Side-chain swaps in a minibinder against an HTH hxlR-type protein

The target is an HTH hxlR-type domain-containing protein from Bacteroidota.

Target sequence: MDVTVVDPQAASVAAAIQNILTVSKRGPRLCPVRDVLDRVGDKWSLLAILHLGSAEAVRFNELRKQIDGISQRMLTVTLRSLEADGLVTRTAYAEVPPRVEYRLTALGQSLLGAVIALGNWATAHAPAIAQARQAFAG

Starting binder sequence: MLELLEGMSLEEKAAYVFFYGYAFNPKELREAIRQIAEEGKLSKESLKEIAREGYEKYSEEEELSEEEIEEEIEDGFDEFYELYQEAAEELENQ

Folding the sequences together gives this model.
């Protein structure tokens, strides 16, 4: 991927898109880009990463309370997937009741930057999206 | 996490493991379910009721409504039961 000075924004964007789309067509088993995009396209994973990014470690029950609408089962599945991908680490303490804590790995912290950028975009444009939805509905 | 199950009855173990399944890593979860299957046979209906009772007993700090409990059961019980069936079948074949 070459980012040149001659109209570099347009050429850089086009090249980046083509590379991503080309890699993504190779299928999930051979395309780690698709696997990562599946994570960021899943709202529960995005919200979990954001909340974990706000503290050094977060307890399972606190994370469940922080993510509005998530069930205990869905959070469990989400966190196991993130753990399997090396994005979070899990520490369980055999207390009564049990205590489970999660934190982002270095890889998870790196991904957090992209997730924050997406979240900032959503926050900045939520009013425009809401207006468009109203106009579309009628 | 397996050490927390010591001294529990079969029904207590099943309720605990279903509710606190998030505290068990996958290997621990499979072993806990194997222990449940070894201690006695439970029908699918009995296991489902035990899972519901676990949510009622253990979720008091979380204040889950009856509707929320049923959603948790609908989301997670089939997988739990599949693991239980696998363990029970392995024990029958030994």

All structures and effects on binding described here are computed predictions, not measurements.

The first mutant combines F19H and Y22L in binder helix 1. The F19 backbone hydrogen-bonds to target Q72, while Y22 lies against target F60, Q72, T76 and V100 and bonds through its backbone to R90. Predicted affinity is much lower, and the binder has no reliable placement. Two neighboring aromatic rings are replaced at once, so neither swap can be singled out.

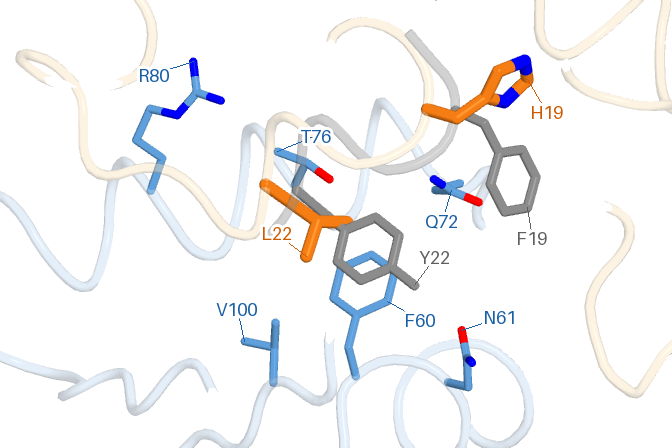
Y22L and F19H near target F60, Q72, T76 and V100, with old side chains in gray, new ones in orange and target residues in blue. Each close-up shows one of several predicted models, with close polar atoms joined by dashes; only those that persist from model to model count as bonds in the text.

L4F alters a binder loop residue touching target A94, and Y20I replaces a helix 1 ring resting on target P97 and P98. The pair gives far lower predicted affinity, with no dependable bound structure. Aromatic rings stack well on proline, which branched isoleucine may be unable to mimic.

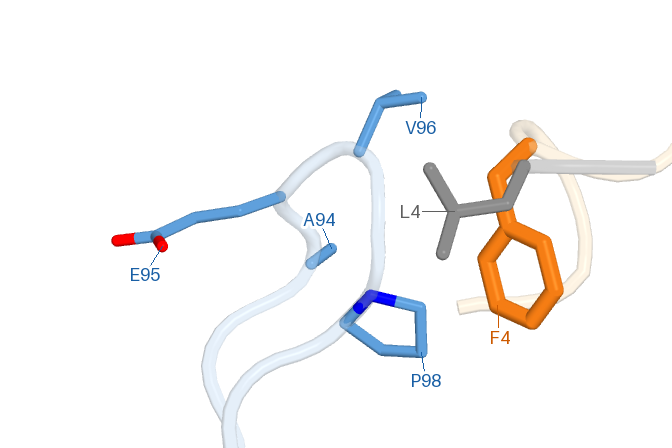
L4F, overlaid on the earlier design's pose, beside target A94, E95, V96 and P98.

Y20F removes the hydroxyl from that ring, and E79P replaces a helix 4 glutamate that forms a salt bridge with target R73. Predicted affinity is lower. F20 still meets both prolines, but P79 touches R73 without pairing with its charge and may also strain the helix.

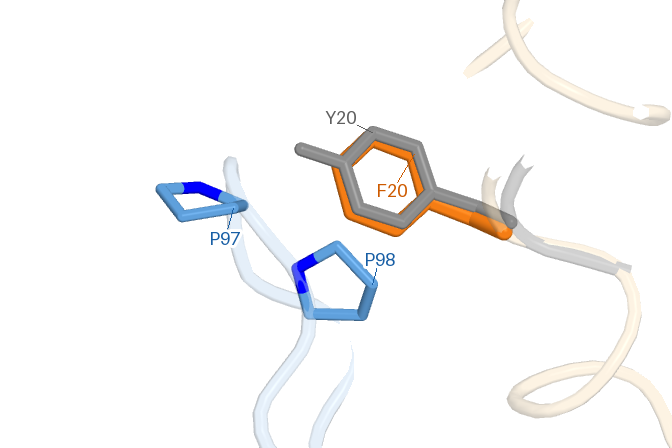
Y20F against target P97 and P98.

The next mutant carries E3R, at a loop position grazing target A94, and F19L, where the backbone bonds to target Q72. It has lower predicted affinity than the starting design. R3 finds no stable partner and L19 keeps the backbone bond. Binder M1 leaves target A92 and Y93 as L4 gains E95 and V96, suggesting a less favorable seating of the N-terminus.

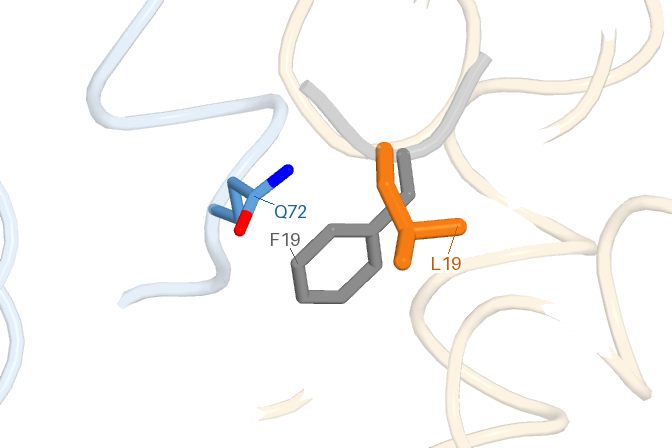
F19L beside target Q72.

Y20H puts a smaller, more polar ring at the target's proline pair, and E79D shortens the acid paired with target R73. Again, predicted affinity is lower. Both interactions survive, so these contacts alone do not explain the decline, although binder M1 loses target A92 and Y93, and binder E72 loses target S71.

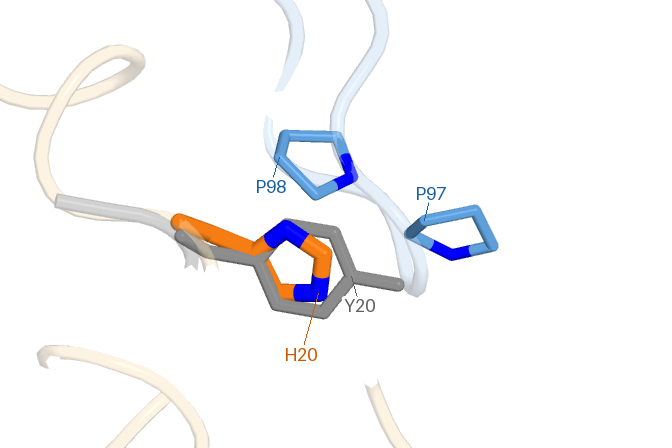
Y20H against target P97 and P98.

Y22P replaces the tyrosine lying among target F60, Q72, T76 and V100, while G54A changes a helix 3 position with no regular target contact. Predicted affinity falls much lower, and no convincing complex forms. Proline probably fills too little of this site and may distort helix 1.

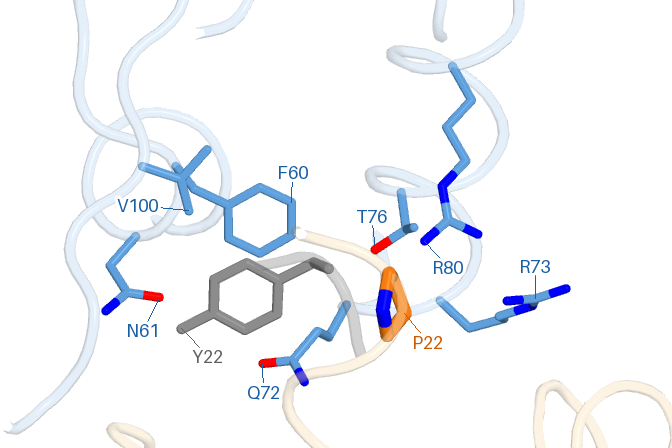
Y22P, overlaid on the earlier design's pose, near target F60, Q72, T76 and V100.

Y22H changes the same tyrosine, together with A23W at an alanine that touches target P98 and bonds through its backbone to R90. The result is far lower predicted affinity and an uncertain binding mode. Histidine may be too polar for the site, or tryptophan too large for the space beside P98.

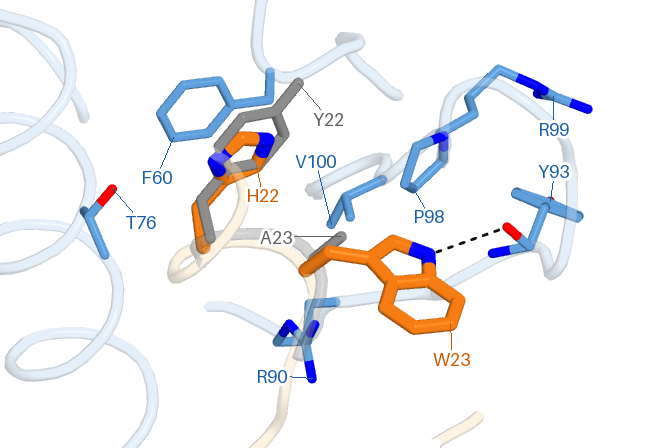
Y22H and A23W near target F60, T76, R90, P98 and V100.

Y22M places a flexible, nonpolar chain where the tyrosine meets target F60 and V100, and E63G changes a loop residue with no lasting target contact. Predicted affinity is higher, and this becomes the best design so far, with both swaps carried forward. M22 retains the tyrosine's contacts. Binder F18 gains contact and a backbone hydrogen bond with target R73, and F19 settles against Q72, while F24 loses its bond to target R80 and D75 its contact with R73. Methionine may let helix 1 seat more closely, though G63 could also contribute.

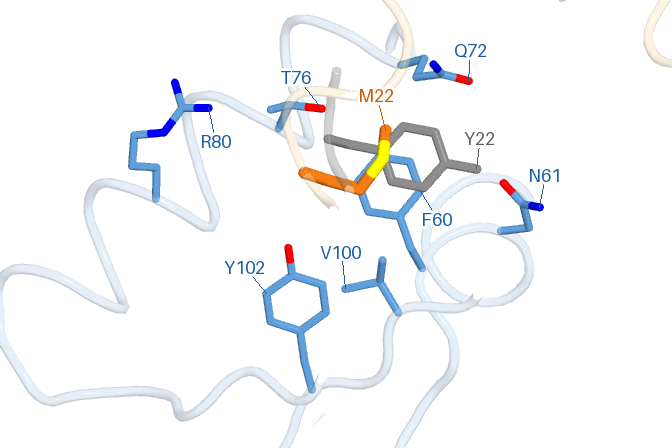
Y22M among target F60, Q72, T76 and V100.

On this new background, L4H changes the leucine touching target A94, and Y20M replaces the ring on target P97 and P98. Predicted affinity is much lower, with no trustworthy pose. As with isoleucine, the missing flat face at position 20 is a plausible cause, but a polar residue at position 4 may share the blame.

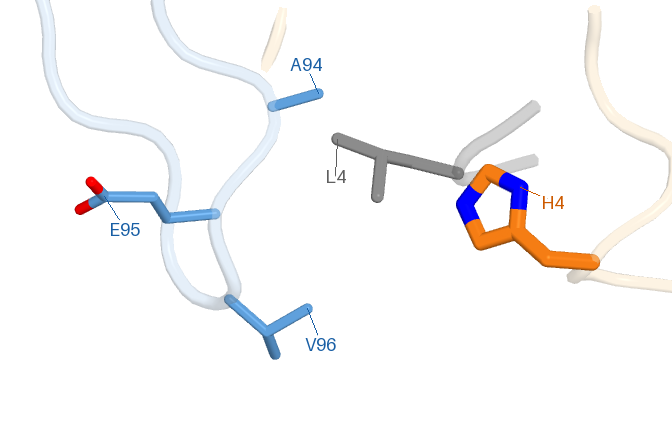
L4H, overlaid on the earlier design's pose, beside target A94, E95 and V96.

Y55F removes a hydroxyl from a helix 3 ring that only brushes target Q72 and R73, and E71K reverses the charge of a helix 4 residue touching target S71. This mutant has higher predicted affinity and becomes the best design so far, so later swaps are made on it. F55 now rests against Q72 and R73, K71 keeps the S71 contact, and binder M22 loses target T76. A less polar ring may fit better along the carbon portions of those side chains, but its effect is not separated from that of K71.

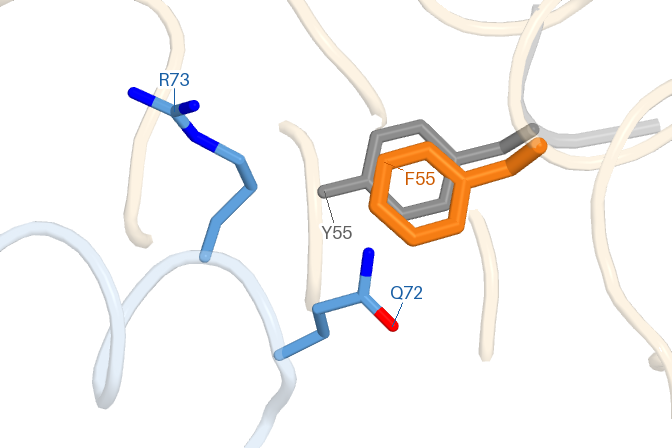
Y55F beside target Q72 and R73.

V17I enlarges a helix 1 residue that makes no consistent target contact, and Y20A strips away the ring on the target's two prolines. Predicted affinity is far lower. I17 gains no partner, A20 reaches only P98, and binder F18 lets go of target R73. Alanine is probably too small to cover the proline pair.

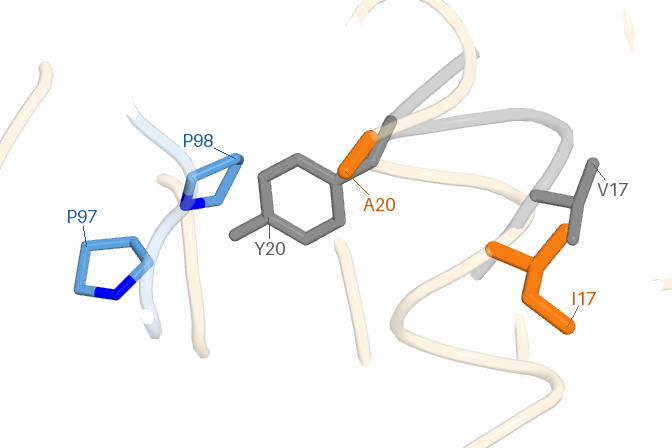
Y20A and V17I near target P97 and P98.

G21P changes a helix 1 glycine lying loosely by target R73, T76 and R80, while I50L changes a helix 3 residue with no steady partner on the target. Together they give lower predicted affinity. P21 makes a backbone hydrogen bond to R80, but binder F19 and F55 both lose side-chain contact with target Q72. The rigid ring may shift how helix 1 sits.

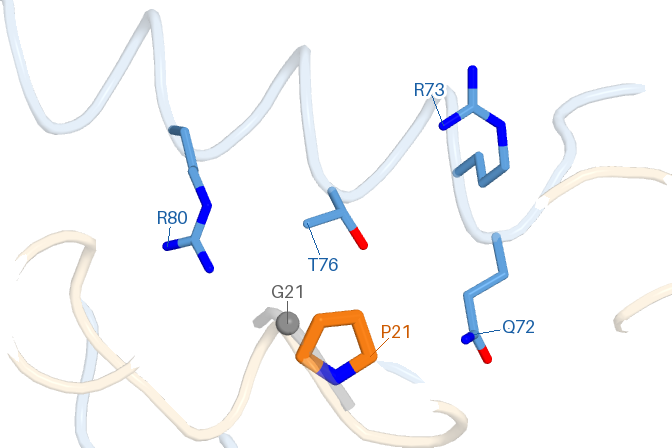
G21P near target Q72, R73, T76 and R80.

G21P is next paired with E79S, at the glutamate that now bridges both target R73 and R80. Predicted affinity is lower here too. P21 again bonds to R80 and binder F19 again slips from Q72, while S79 has no stable target contact. Short, neutral serine is unlikely to replace an acid between two arginines.

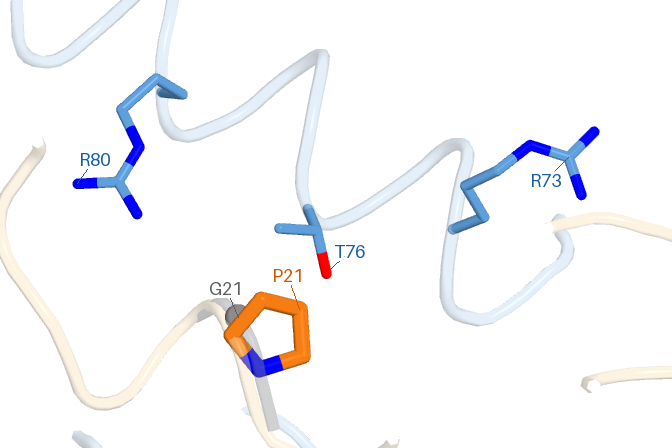
G21P near target R73, T76 and R80.

Another mutant combines G21P with F19Y, which adds a hydroxyl to the ring against target Q72. Its predicted affinity is much lower. Y19 keeps the Q72 contacts, but P21 only skims T76 and R80, and binder F18 loses its hold on target R73. Proline is the common suspect in these three declines, although it is never tested alone.

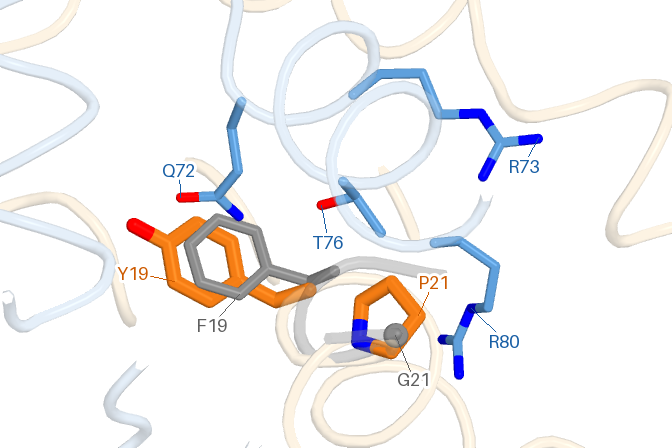
F19Y and G21P near target Q72, R73, T76 and R80.

M22P replaces the methionine touching target F60, Q72 and V100, and E79D shortens the acid between target R73 and R80. Predicted affinity ends up far lower. P22 no longer reaches V100, D79 pairs only with R73, and binder F18 and F19 lose their side-chain contacts with R73 and Q72. Both replacements appear too short for their sites.

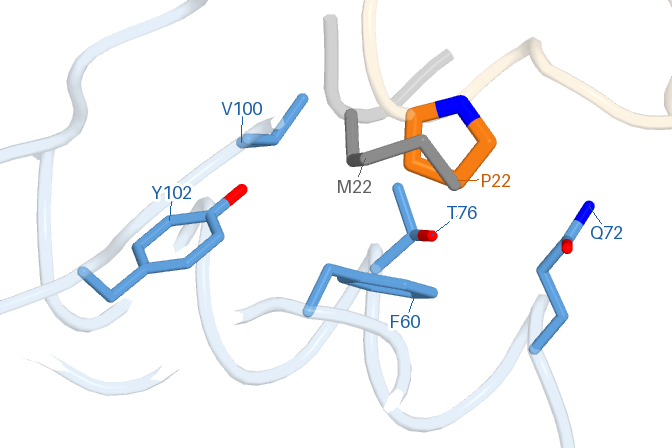
M22P near target F60, Q72 and V100.

M1P changes the N-terminal residue lying along target A92, Y93 and A94. It comes with D75E, at a helix 4 aspartate that hydrogen-bonds to target S71 and touches M74. This mutant is lower in predicted affinity. E75 preserves both interactions, whereas P1 has no lasting contact and binder L4 leaves A94. Release of the N-terminus is the likelier cause.

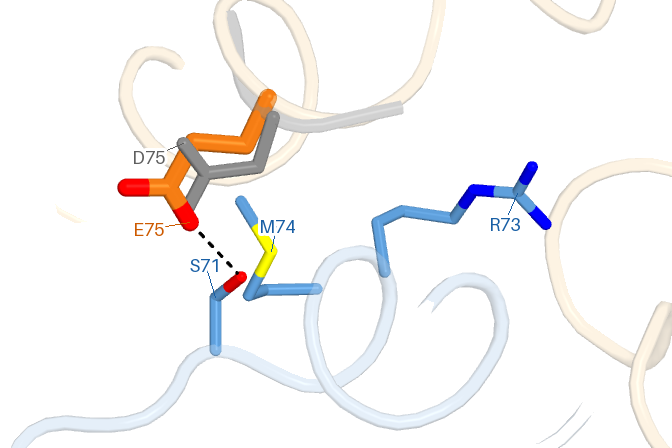
D75E beside target S71, R73 and M74.

F18H replaces the helix 1 ring against target R73. E72Q neutralizes a helix 4 glutamate that touches target S71 and Q72 and hydrogen-bonds to the backbone of Q72 and R73. Much lower predicted affinity follows. H18 disengages, and the new glutamine keeps only the S71 contact and the bond to target Q72. A carboxylate can accept bonds from adjacent backbone NH groups better than an amide, so both swaps plausibly loosen the grip on R73.

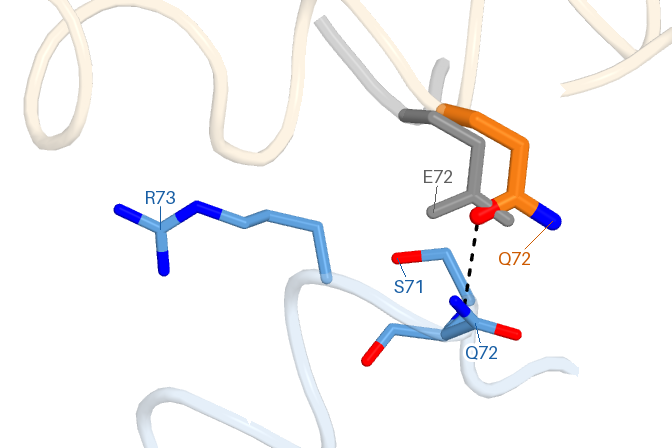
E72Q beside target S71, Q72 and R73.

E60L changes a binder loop residue in faint contact with target N61, and E79D again shortens the acid bridging target R73 and R80. Predicted affinity is far lower. L60 finds no partner, D79 pairs with R73 alone, and binder F18 loses its backbone bond to R73. Aspartate seems to lack the reach for both arginines, though the loop swap may add to the loss.

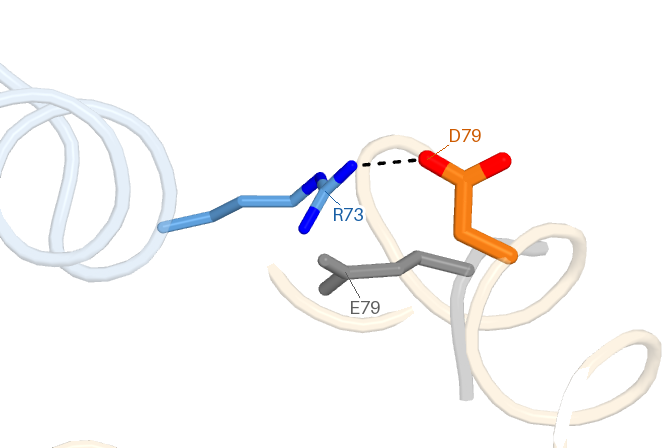
E79D beside target R73, with the old binder overlaid on the new pose.

F19L removes the ring against target Q72, and K71R changes the lysine touching target S71. The pair has lower predicted affinity. L19 keeps its backbone bond but loses the side-chain contact, and binder R71 trades S71 for a hydrogen bond to the backbone of target G69. That bond, and new contacts from binder L4 and E60, apparently do not make up for the losses.

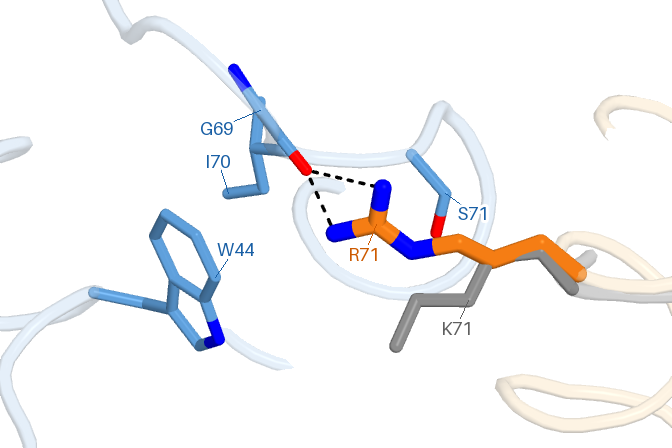
K71R near target W44, G69, I70 and S71.

The best design overall carries Y22M, Y55F, E63G and E71K. Its predicted affinity is much higher than that of the starting design, and its interface is modelled with confidence.

Final binder sequence: MLELLEGMSLEEKAAYVFFYGMAFNPKELREAIRQIAEEGKLSKESLKEIAREGFEKYSEEEGLSEEEIEKEIEDGFDEFYELYQEAAEELENQ

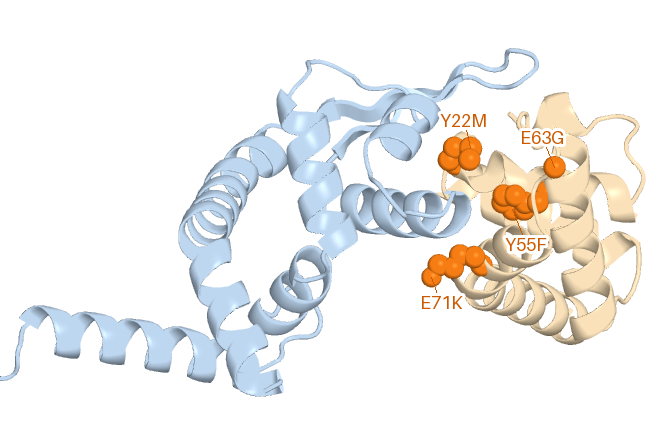
The final complex, with the target in pale blue, the binder in pale orange and side chains that differ from the start as orange spheres.

The predictions favor a binder that combines nonpolar contacts from helix 1 with acids from helix 4. On helix 1, they favor flexible methionine at 22 against target F60, Q72 and V100, tyrosine at 20 over target P97 and P98, and small residues at 21 and 23. Phenylalanines at 18 and 19, joined by F55 from helix 3, cover target Q72 and R73, while binder M1 and L4 hold the target's A92 to A94 stretch.

On helix 4, the predictions favor glutamate at 72 for the target backbone at Q72 and R73, an acid at 75 and lysine at 71 beside target S71, and glutamate at 79, long enough to reach both R73 and R80. They disfavor proline at 1, 21, 22 or 79, loss of the ring at 20, histidine in place of the helix 1 aromatics, and a shorter or neutral residue at 79. Because every mutant carries two swaps, these preferences for individual positions remain inferences.